# Side-chain preferences at a minibinder interface with a DUF2007 protein

The target is a DUF2007 domain-containing protein from a Bacteroidales bacterium.

Target sequence: MDGNWVLIYSTSQFYKAEIIKGMLEEQEIAAVVVNKQDSAYFFGEVEVFVPADCAIKAKRLVNEQKEI

Starting minibinder sequence: NSLTRRIWKIIFEAIAKFNERGDDGNVTVADVLREVEELIERVRSKSGGNAAARRASIRKFARVVRRVLAQLLAERAARRRRRQ

Predicted structure:
């Protein structure tokens, strides 16, 4: 992960992070999911990062989908 | 735009519903995909545009849905192994 990337979404449910990633990529925003959860019991957080210059737009899109 | 927001809400709700039902042998990945594609088609058909563009758009959303469902099934399998 090169460049300046910022966290814009965090969840305890992996599938939600993947949906957020798909939504951002559909809007042509690069997104990376970092799964910090335990592999056996899935405790922990899953995080979504975007390039810093896309952060405001990405956060706005996520906020519009706040039921996620 | 509001159309795109509606489509992602449909996708989220369908996947969340599948996730909540757990290992229900009566609902398959294909069932969920079919339901999602039909709902998206209804929403997009009202926005106009040509049928080829709509189908291409739906296929793009379907790839995301399929990827997420596969990950959920993998998580279910891992959890069953831990409980056994």
């Amino acid at each position: 992960m090169d460049g300046n990337w910022v966290l814009i979404y965090s969840t305890s449910q992996f599938y939600k992070a993947e949906i957020i990633k798909g939504m951002l990529e559909e809007q042509e925003i690069a997104a990376v999911v970092v799964n910090k959860q335990d592999s056996a019991y899935f405790f922990g957080e899953v995080e979504v990062f975007v390039p810093a210059d896309c952060a405001i737009k990405a956060k706005r899109l996520v906020n519009e989908q706040k039921e996620i | 735009n509001s159309l795109t927001r509606r489509i992602w809400k449909i996708i989220f709700e369908a996947i969340a519903k599948f996730n909540e039902r757990g290992d229900d042998g009566n609902v398959t990945v294909a069932d969920v995909l079919r339901e999602v594609e039909e709902l998206i088609e209804r929403v997009r058909s009202k926005s106009g545009g040509n049928a080829a563009a709509r189908r291409a758009s739906i296929r793009k959303f379907a790839r995301v849905v399929r990827r997420v469902l596969a990950q959920l099934l993998a998580e279910r399998a891992a959890r069953r192994r831990r409980r056994q």

All structures here are computed, and the effects on binding are estimates drawn from them that no experiment has tested.

## The surface around target I19 and G22

The first step substitutes W8H and E75P in the binder, a pairing expected to hurt binding severely. In the starting design, W8 on the first helix lies across target I19, G22, M23 and E26, while E75 on the third helix rests against target F42. The variant cannot be placed reliably on the target. Histidine offers less nonpolar surface than tryptophan and proline disrupts helices, so either could be responsible. The starting sequence remains the working design.

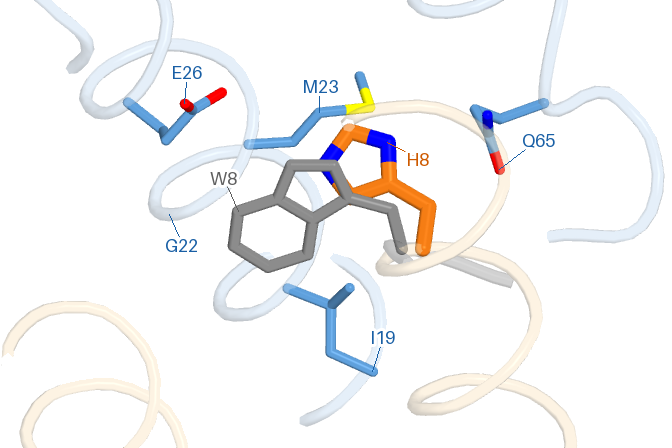
W8H near target I19, G22, M23 and E26, with the variant overlaid on the earlier pose, the old side chain in gray, the new one in orange and target residues in blue. These views use one predicted model apiece and draw its polar contacts as dashes; some don't hold up in repeat predictions, and the text doesn't count them.

With W8Q, F12M and K60D together, the design is far less likely to bind, by the model. Binder F12 normally meets target K16, I19 and I68, whereas K60 only grazes target E26. No dependable arrangement emerges. Removing both aromatic rings may strip the cover from target I19, and aspartate could repel E26, but these effects cannot be separated.

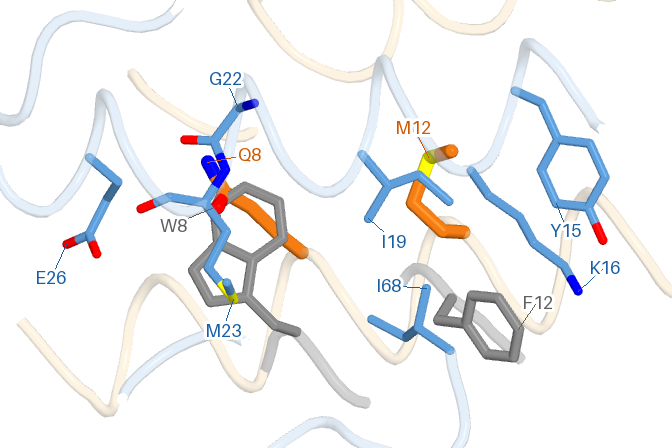
W8Q and F12M, overlaid on the earlier pose, near target K16, I19, M23 and E26.

V68A on its own is computed to be unfavorable. This third-helix valine reaches target Y15, E18 and I19, but alanine reaches only I19. With the neighboring binder residues unchanged, the shorter side chain probably leaves space unfilled.

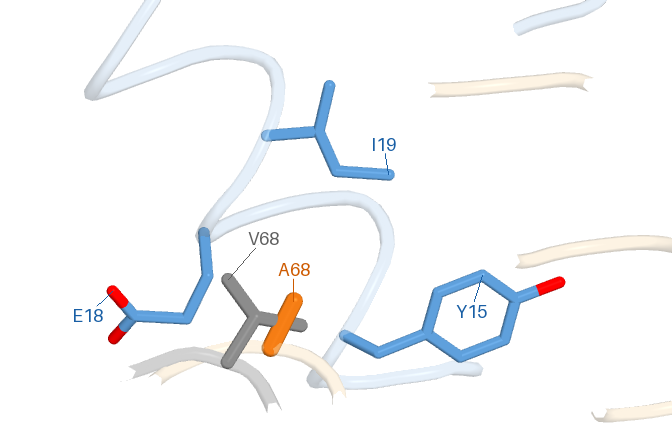
V68A beside target Y15, E18 and I19.

Taken alone, F12M is expected to hurt. The phenylalanine's contacts with target K16, I19 and I68 give way to an uncertain placement of the binder. Methionine is also hydrophobic, which suggests that the shape or rigidity of the ring matters too.

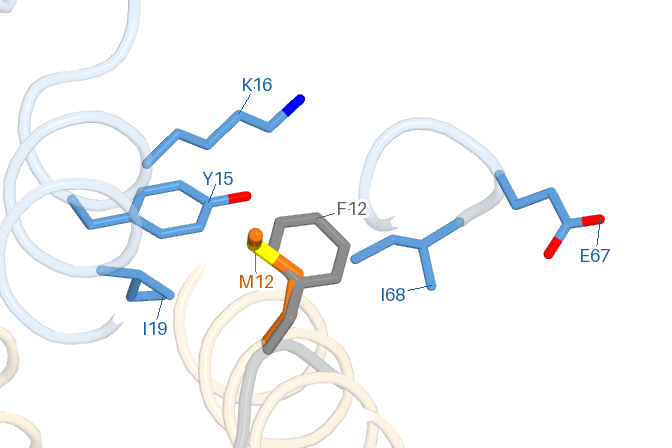
F12M among target K16, I19 and I68.

The next step combines K60R, V64A and R67W and is computed to be strongly unfavorable. Along the third helix, binder K60 brushes target E26, V64 sits over target G22, and R67 forms a salt bridge with target E18. The model finds no convincing complex for the variant. Glycine has no side chain, so alanine may be too short to meet it, while tryptophan replaces a charge pair with bulk. Neither explanation is tested separately.

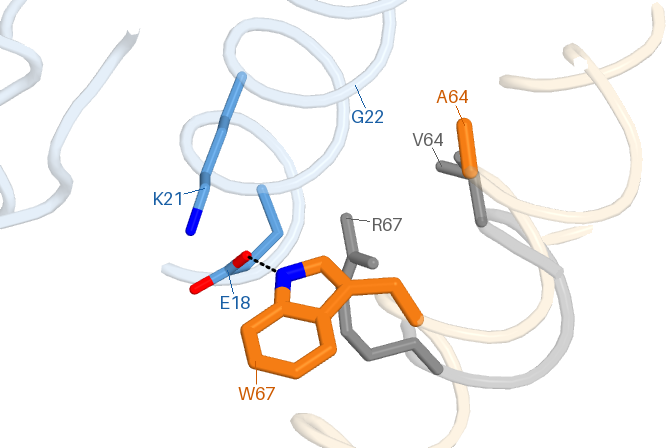
R67W and V64A facing target E18, K21 and G22.

F12V leaves the design less likely to bind, by the model. Valine still meets target I19 and I68 but no longer reaches K16, and the backbone hydrogen bond between binder R5 and target Q65 disappears. The site seems to need a broader side chain. None of the substitutions so far is retained.

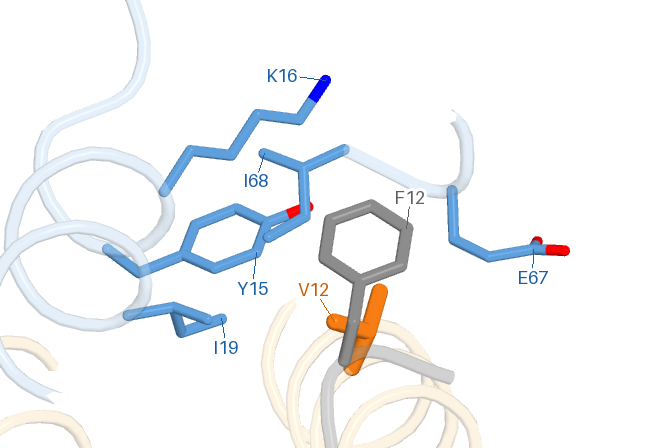
F12V among target K16, I19 and I68.

## The aromatic patch at target F14 and Y15 and its surroundings

Q71L, on the third helix, is expected to help. Leucine touches the same target residues as glutamine, F14 and E18, but presents a nonpolar surface that plausibly suits the phenyl ring and the glutamate's methylene groups better. Binder L72 also gains contact with target F14, and binder A16 with target Y15. This variant becomes the working design.

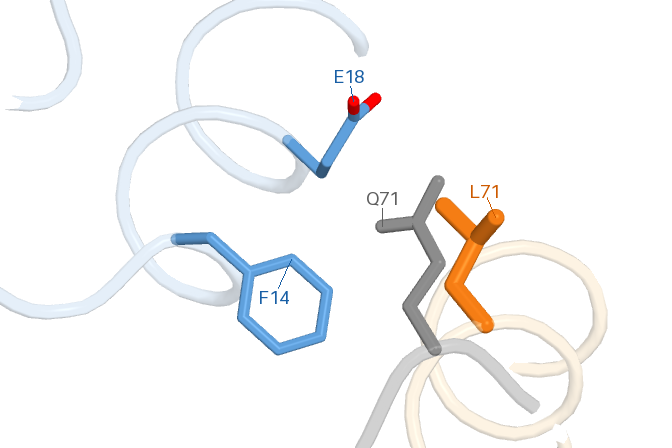
Q71L against target F14 and E18.

Adding F12W, A16V and F61Y is computed to make little difference. Tryptophan keeps the contacts that F12 now makes with target K16, I19 and I20, while binder V16 only skims target Y15. Binder F61 has no persistent partner in the working design, but tyrosine lies against target E26 and hydrogen-bonds to it, and binder W8 gains a hydrogen bond there too. These bonds bring no net predicted gain, and the substitutions are set aside.

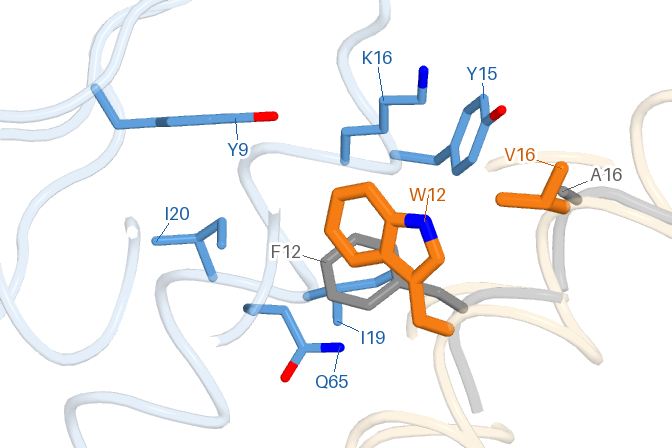
F12W and A16V near target Y15, K16, I19 and I20.

N19D paired with V68A is expected to hurt. On the first helix, binder N19 rests against target Y15, and the aspartate instead hydrogen-bonds to target Q13 and Y15. Binder A68 keeps target Y15 and I19 but loses E18. Binder R67, L71 and A78 gain contacts, while F12, A16 and L72 lose theirs with target K16, Y15 and F14, respectively. The new hydrogen bonds may not repay the lost packing or the cost of desolvating a charge.

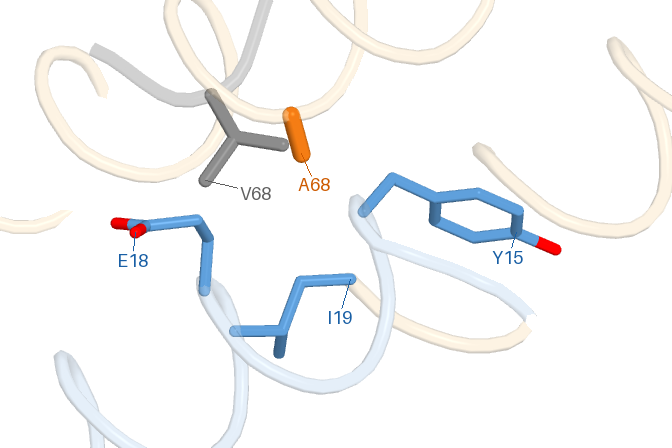
V68A next to target Y15, E18 and I19.

Together, R5H, W8S and L72I are computed to be unfavorable. Binder R5 lies against target E64 and makes a backbone hydrogen bond with Q65, whereas histidine barely reaches that region. Binder S8 hydrogen-bonds to target Q65 but abandons the tryptophan's whole patch, and I72 keeps target Y15 while losing F14. Binder F61 moves into contact with target M23. Uncovering the W8 site is a plausible cause, though not an isolated one.

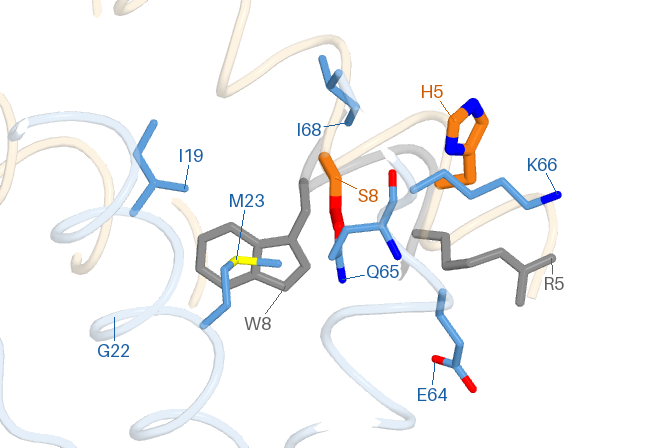
W8S and R5H near target I19, M23, E64 and Q65.

The single substitution L72F makes binding far less likely, by the model. Leucine fits against target F14 and Y15, but with phenylalanine the binder has no well-defined position. Although aromatic rings often pair well, this one is probably too large or rigid for the space.

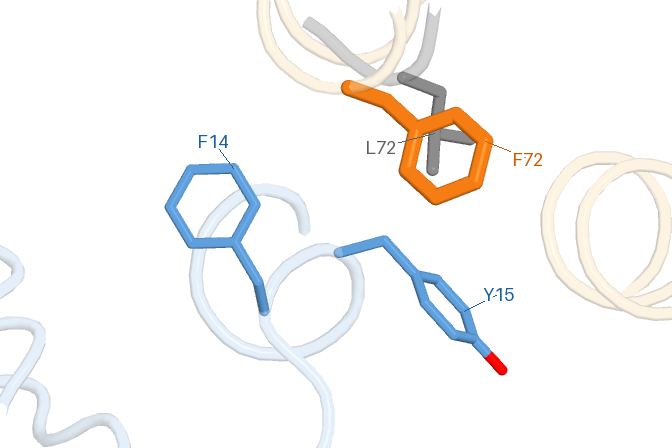
L72F beside target F14 and Y15.

F12W, K17R and F61Y are expected neither to help nor to hurt appreciably. Binder W12 again preserves the contacts with target K16, I19 and I20, and binder Y61 and W8 again hydrogen-bond to target E26. Neither lysine nor arginine at binder position 17 engages the target consistently. Position 12 thus appears to tolerate a larger ring, but the working design is unchanged.

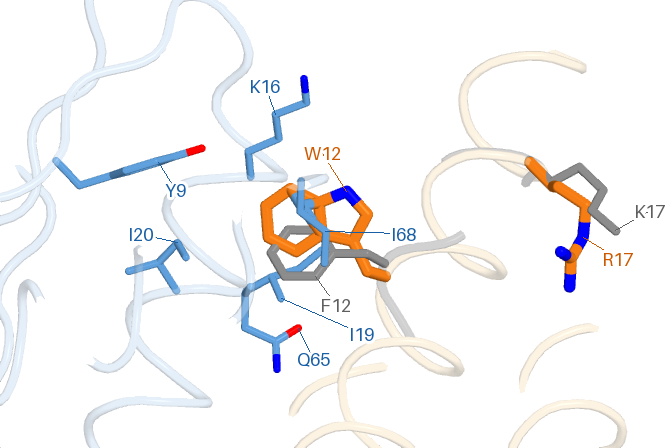
F12W and K17R, with target K16, I19 and I20.

A step introducing F12I, V68R and L71W is computed to be highly unfavorable. It alters the binder residues covering target F14, Y15, K16, E18, I19 and I20, and no trustworthy complex results. Isoleucine removes a ring, arginine brings a long charged chain into a tight nonpolar site, and tryptophan may crowd target F14. Any of these could contribute.

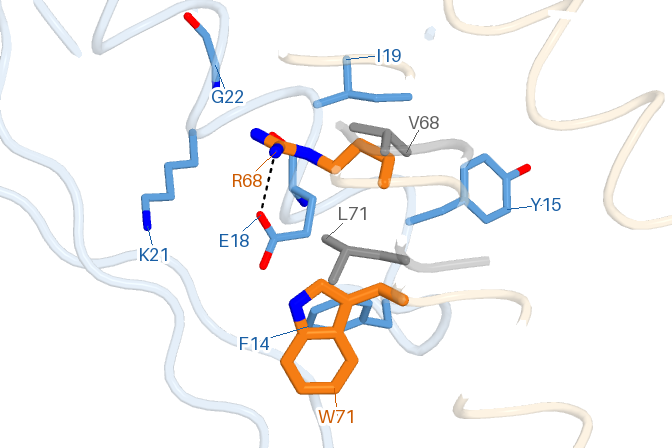
V68R and L71W facing target F14, Y15, E18 and I19.

With F61Y, V68A and L72V, the design is more likely to bind, by the model. Binder Y61 and W8 hydrogen-bond to target E26. Binder A68 retains only target I19, and V72 only Y15. Binder R67 now lies against target E18 and L71 gains target Y15, although binder A16 loses that contact.

V68A was unfavorable in both earlier settings, and F61Y appeared only in neutral combinations, so the benefit seems to depend on context. Shortening positions 68 and 72 together may let the third helix settle differently, but no substitution can take sole credit. All three enter the working design.

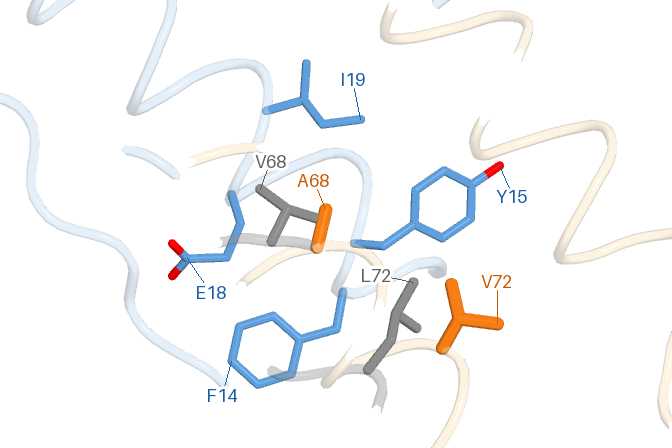
V68A and L72V opposite target F14, Y15, E18 and I19.

## The first helix and the rim of the interface

F12A with I15R is expected to hurt badly. In the working design, binder F12 meets target K16 and I68, and binder I15 meets target Y15 and I19. The variant's placement is unresolved. Losing a ring while putting a charge against hydrophobic side chains would plausibly undermine the first helix's contact surface.

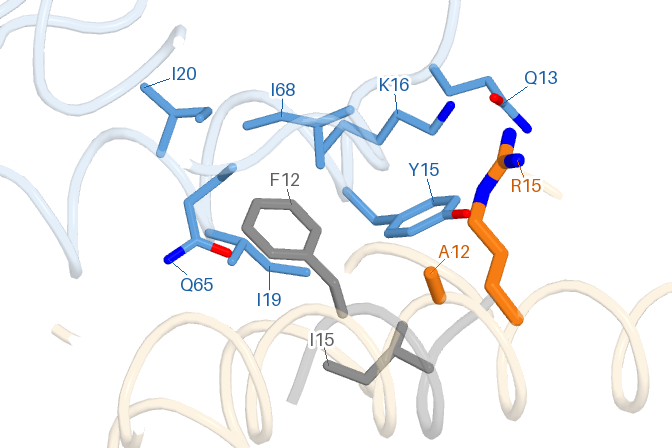
I15R and F12A, overlaid on the earlier pose, near target Y15, K16 and I19.

I15V with N19Q is computed to be favorable. Binder V15 still touches target Y15 and I19, and binder Q19 still touches Y15, while binder L71 loses its contact with that tyrosine. These contacts do not explain the gain, although glutamine generally suits a helix better than asparagine does. Both substitutions are carried forward.

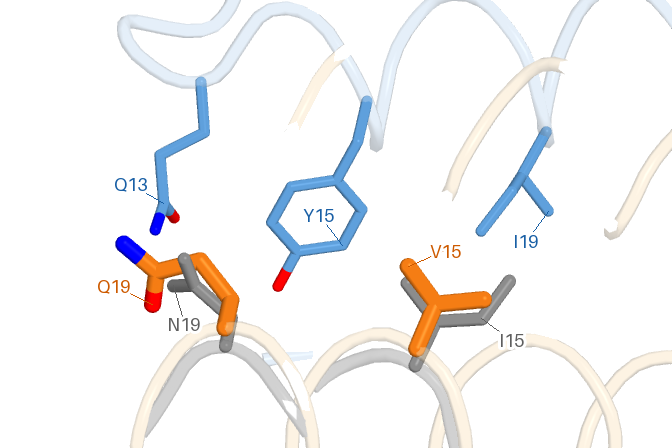
I15V and N19Q beside target Q13, Y15 and I19.

After R67N and L71V, the design is about as likely to bind as before, by the model. Binder N67 hardly reaches target E18, against which arginine rests, and V71 keeps target F14 while trading E18 for Y15. Binder R5 regains its backbone hydrogen bond with target Q65, which F12 also touches, but binder E13 comes near the similarly charged target E67. Gains and losses may cancel, and the pair is not adopted.

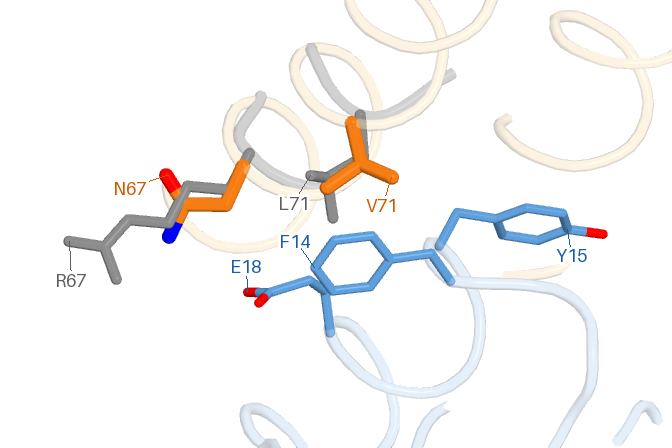
L71V and R67N near target F14, Y15 and E18.

A16R and R82Q are computed to be roughly neutral. Binder A16 only grazes target Y15, whereas arginine forms a salt bridge with target E67. Binder R82 hydrogen-bonds to the backbone of target A40 and leans on Y41, while glutamine simply touches A40. Binder L71 recovers target Y15. One peripheral polar interaction appears to replace another, and the working design stands.

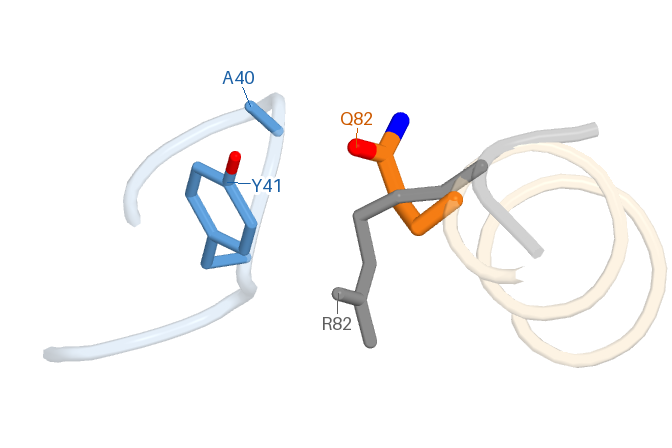
R82Q beside target A40 and Y41.

W8Y combined with F12R is expected to hurt substantially. Binder Y8 keeps target G22, M23 and E26 and hydrogen-bonds to the G22 backbone, but loses the tryptophan's contact with I19 and its hydrogen bond to E26. Binder R12 leaves target K16, E67 and I68 to hydrogen-bond with Q65. Binder K60 gains a salt bridge with target E26, and L71 gains Y15, while V64 loses G22. The added polar contacts apparently cannot replace the original aromatic packing, and neither substitution is kept.

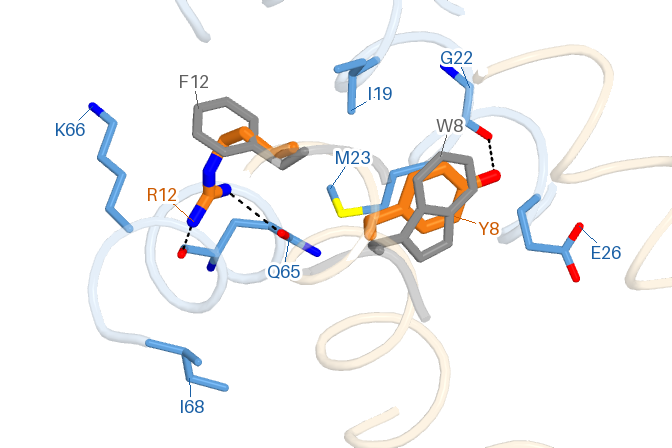
W8Y and F12R among target I19, G22, M23, E26 and Q65.

## The interface as a whole

The best design carries I15V, N19Q, F61Y, V68A, Q71L and L72V. By the model, it is far more likely to bind than the starting design, and its interface is predicted with confidence.

Final minibinder sequence: NSLTRRIWKIIFEAVAKFQERGDDGNVTVADVLREVEELIERVRSKSGGNAAARRASIRKYARVVRRALALVLAERAARRRRRQ

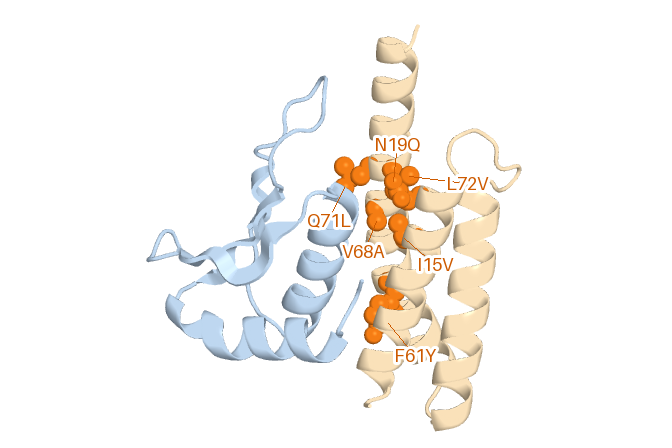
The final complex, with the target in pale blue, the binder in pale orange and the side chains that differ from the start as orange spheres.

The predictions favor a binder that covers the target helix from F14 to E26 with closely fitted, mostly nonpolar side chains. On the binder's first helix, they favor tryptophan at position 8, spanning target I19, G22 and M23 and hydrogen-bonding to E26, although it was never replaced alone. Position 12 prefers an aromatic ring beside target K16, with phenylalanine and tryptophan both apparently acceptable. Binder V15 and Q19 are favored as a pair against target Y15.

On the third helix, the predictions favor leucine over glutamine at position 71, against target F14. Compact A68 and V72 are favored in combination with Y61, which bonds to target E26, but alanine at 68 should not be assumed to help without them. Binder V64 covers target G22, and E75, A78, R79 and R82 meet the target loop from A40 to F42, though their individual contributions are unresolved.

The predictions argue against removing the aromatic ring at binder position 12, placing phenylalanine at 72, and combinations that replace W8, put arginine at 12, 15 or 68, or put proline in the third helix. Extra hydrogen bonds and salt bridges bring no predicted advantage in these steps when they displace the central aromatic packing.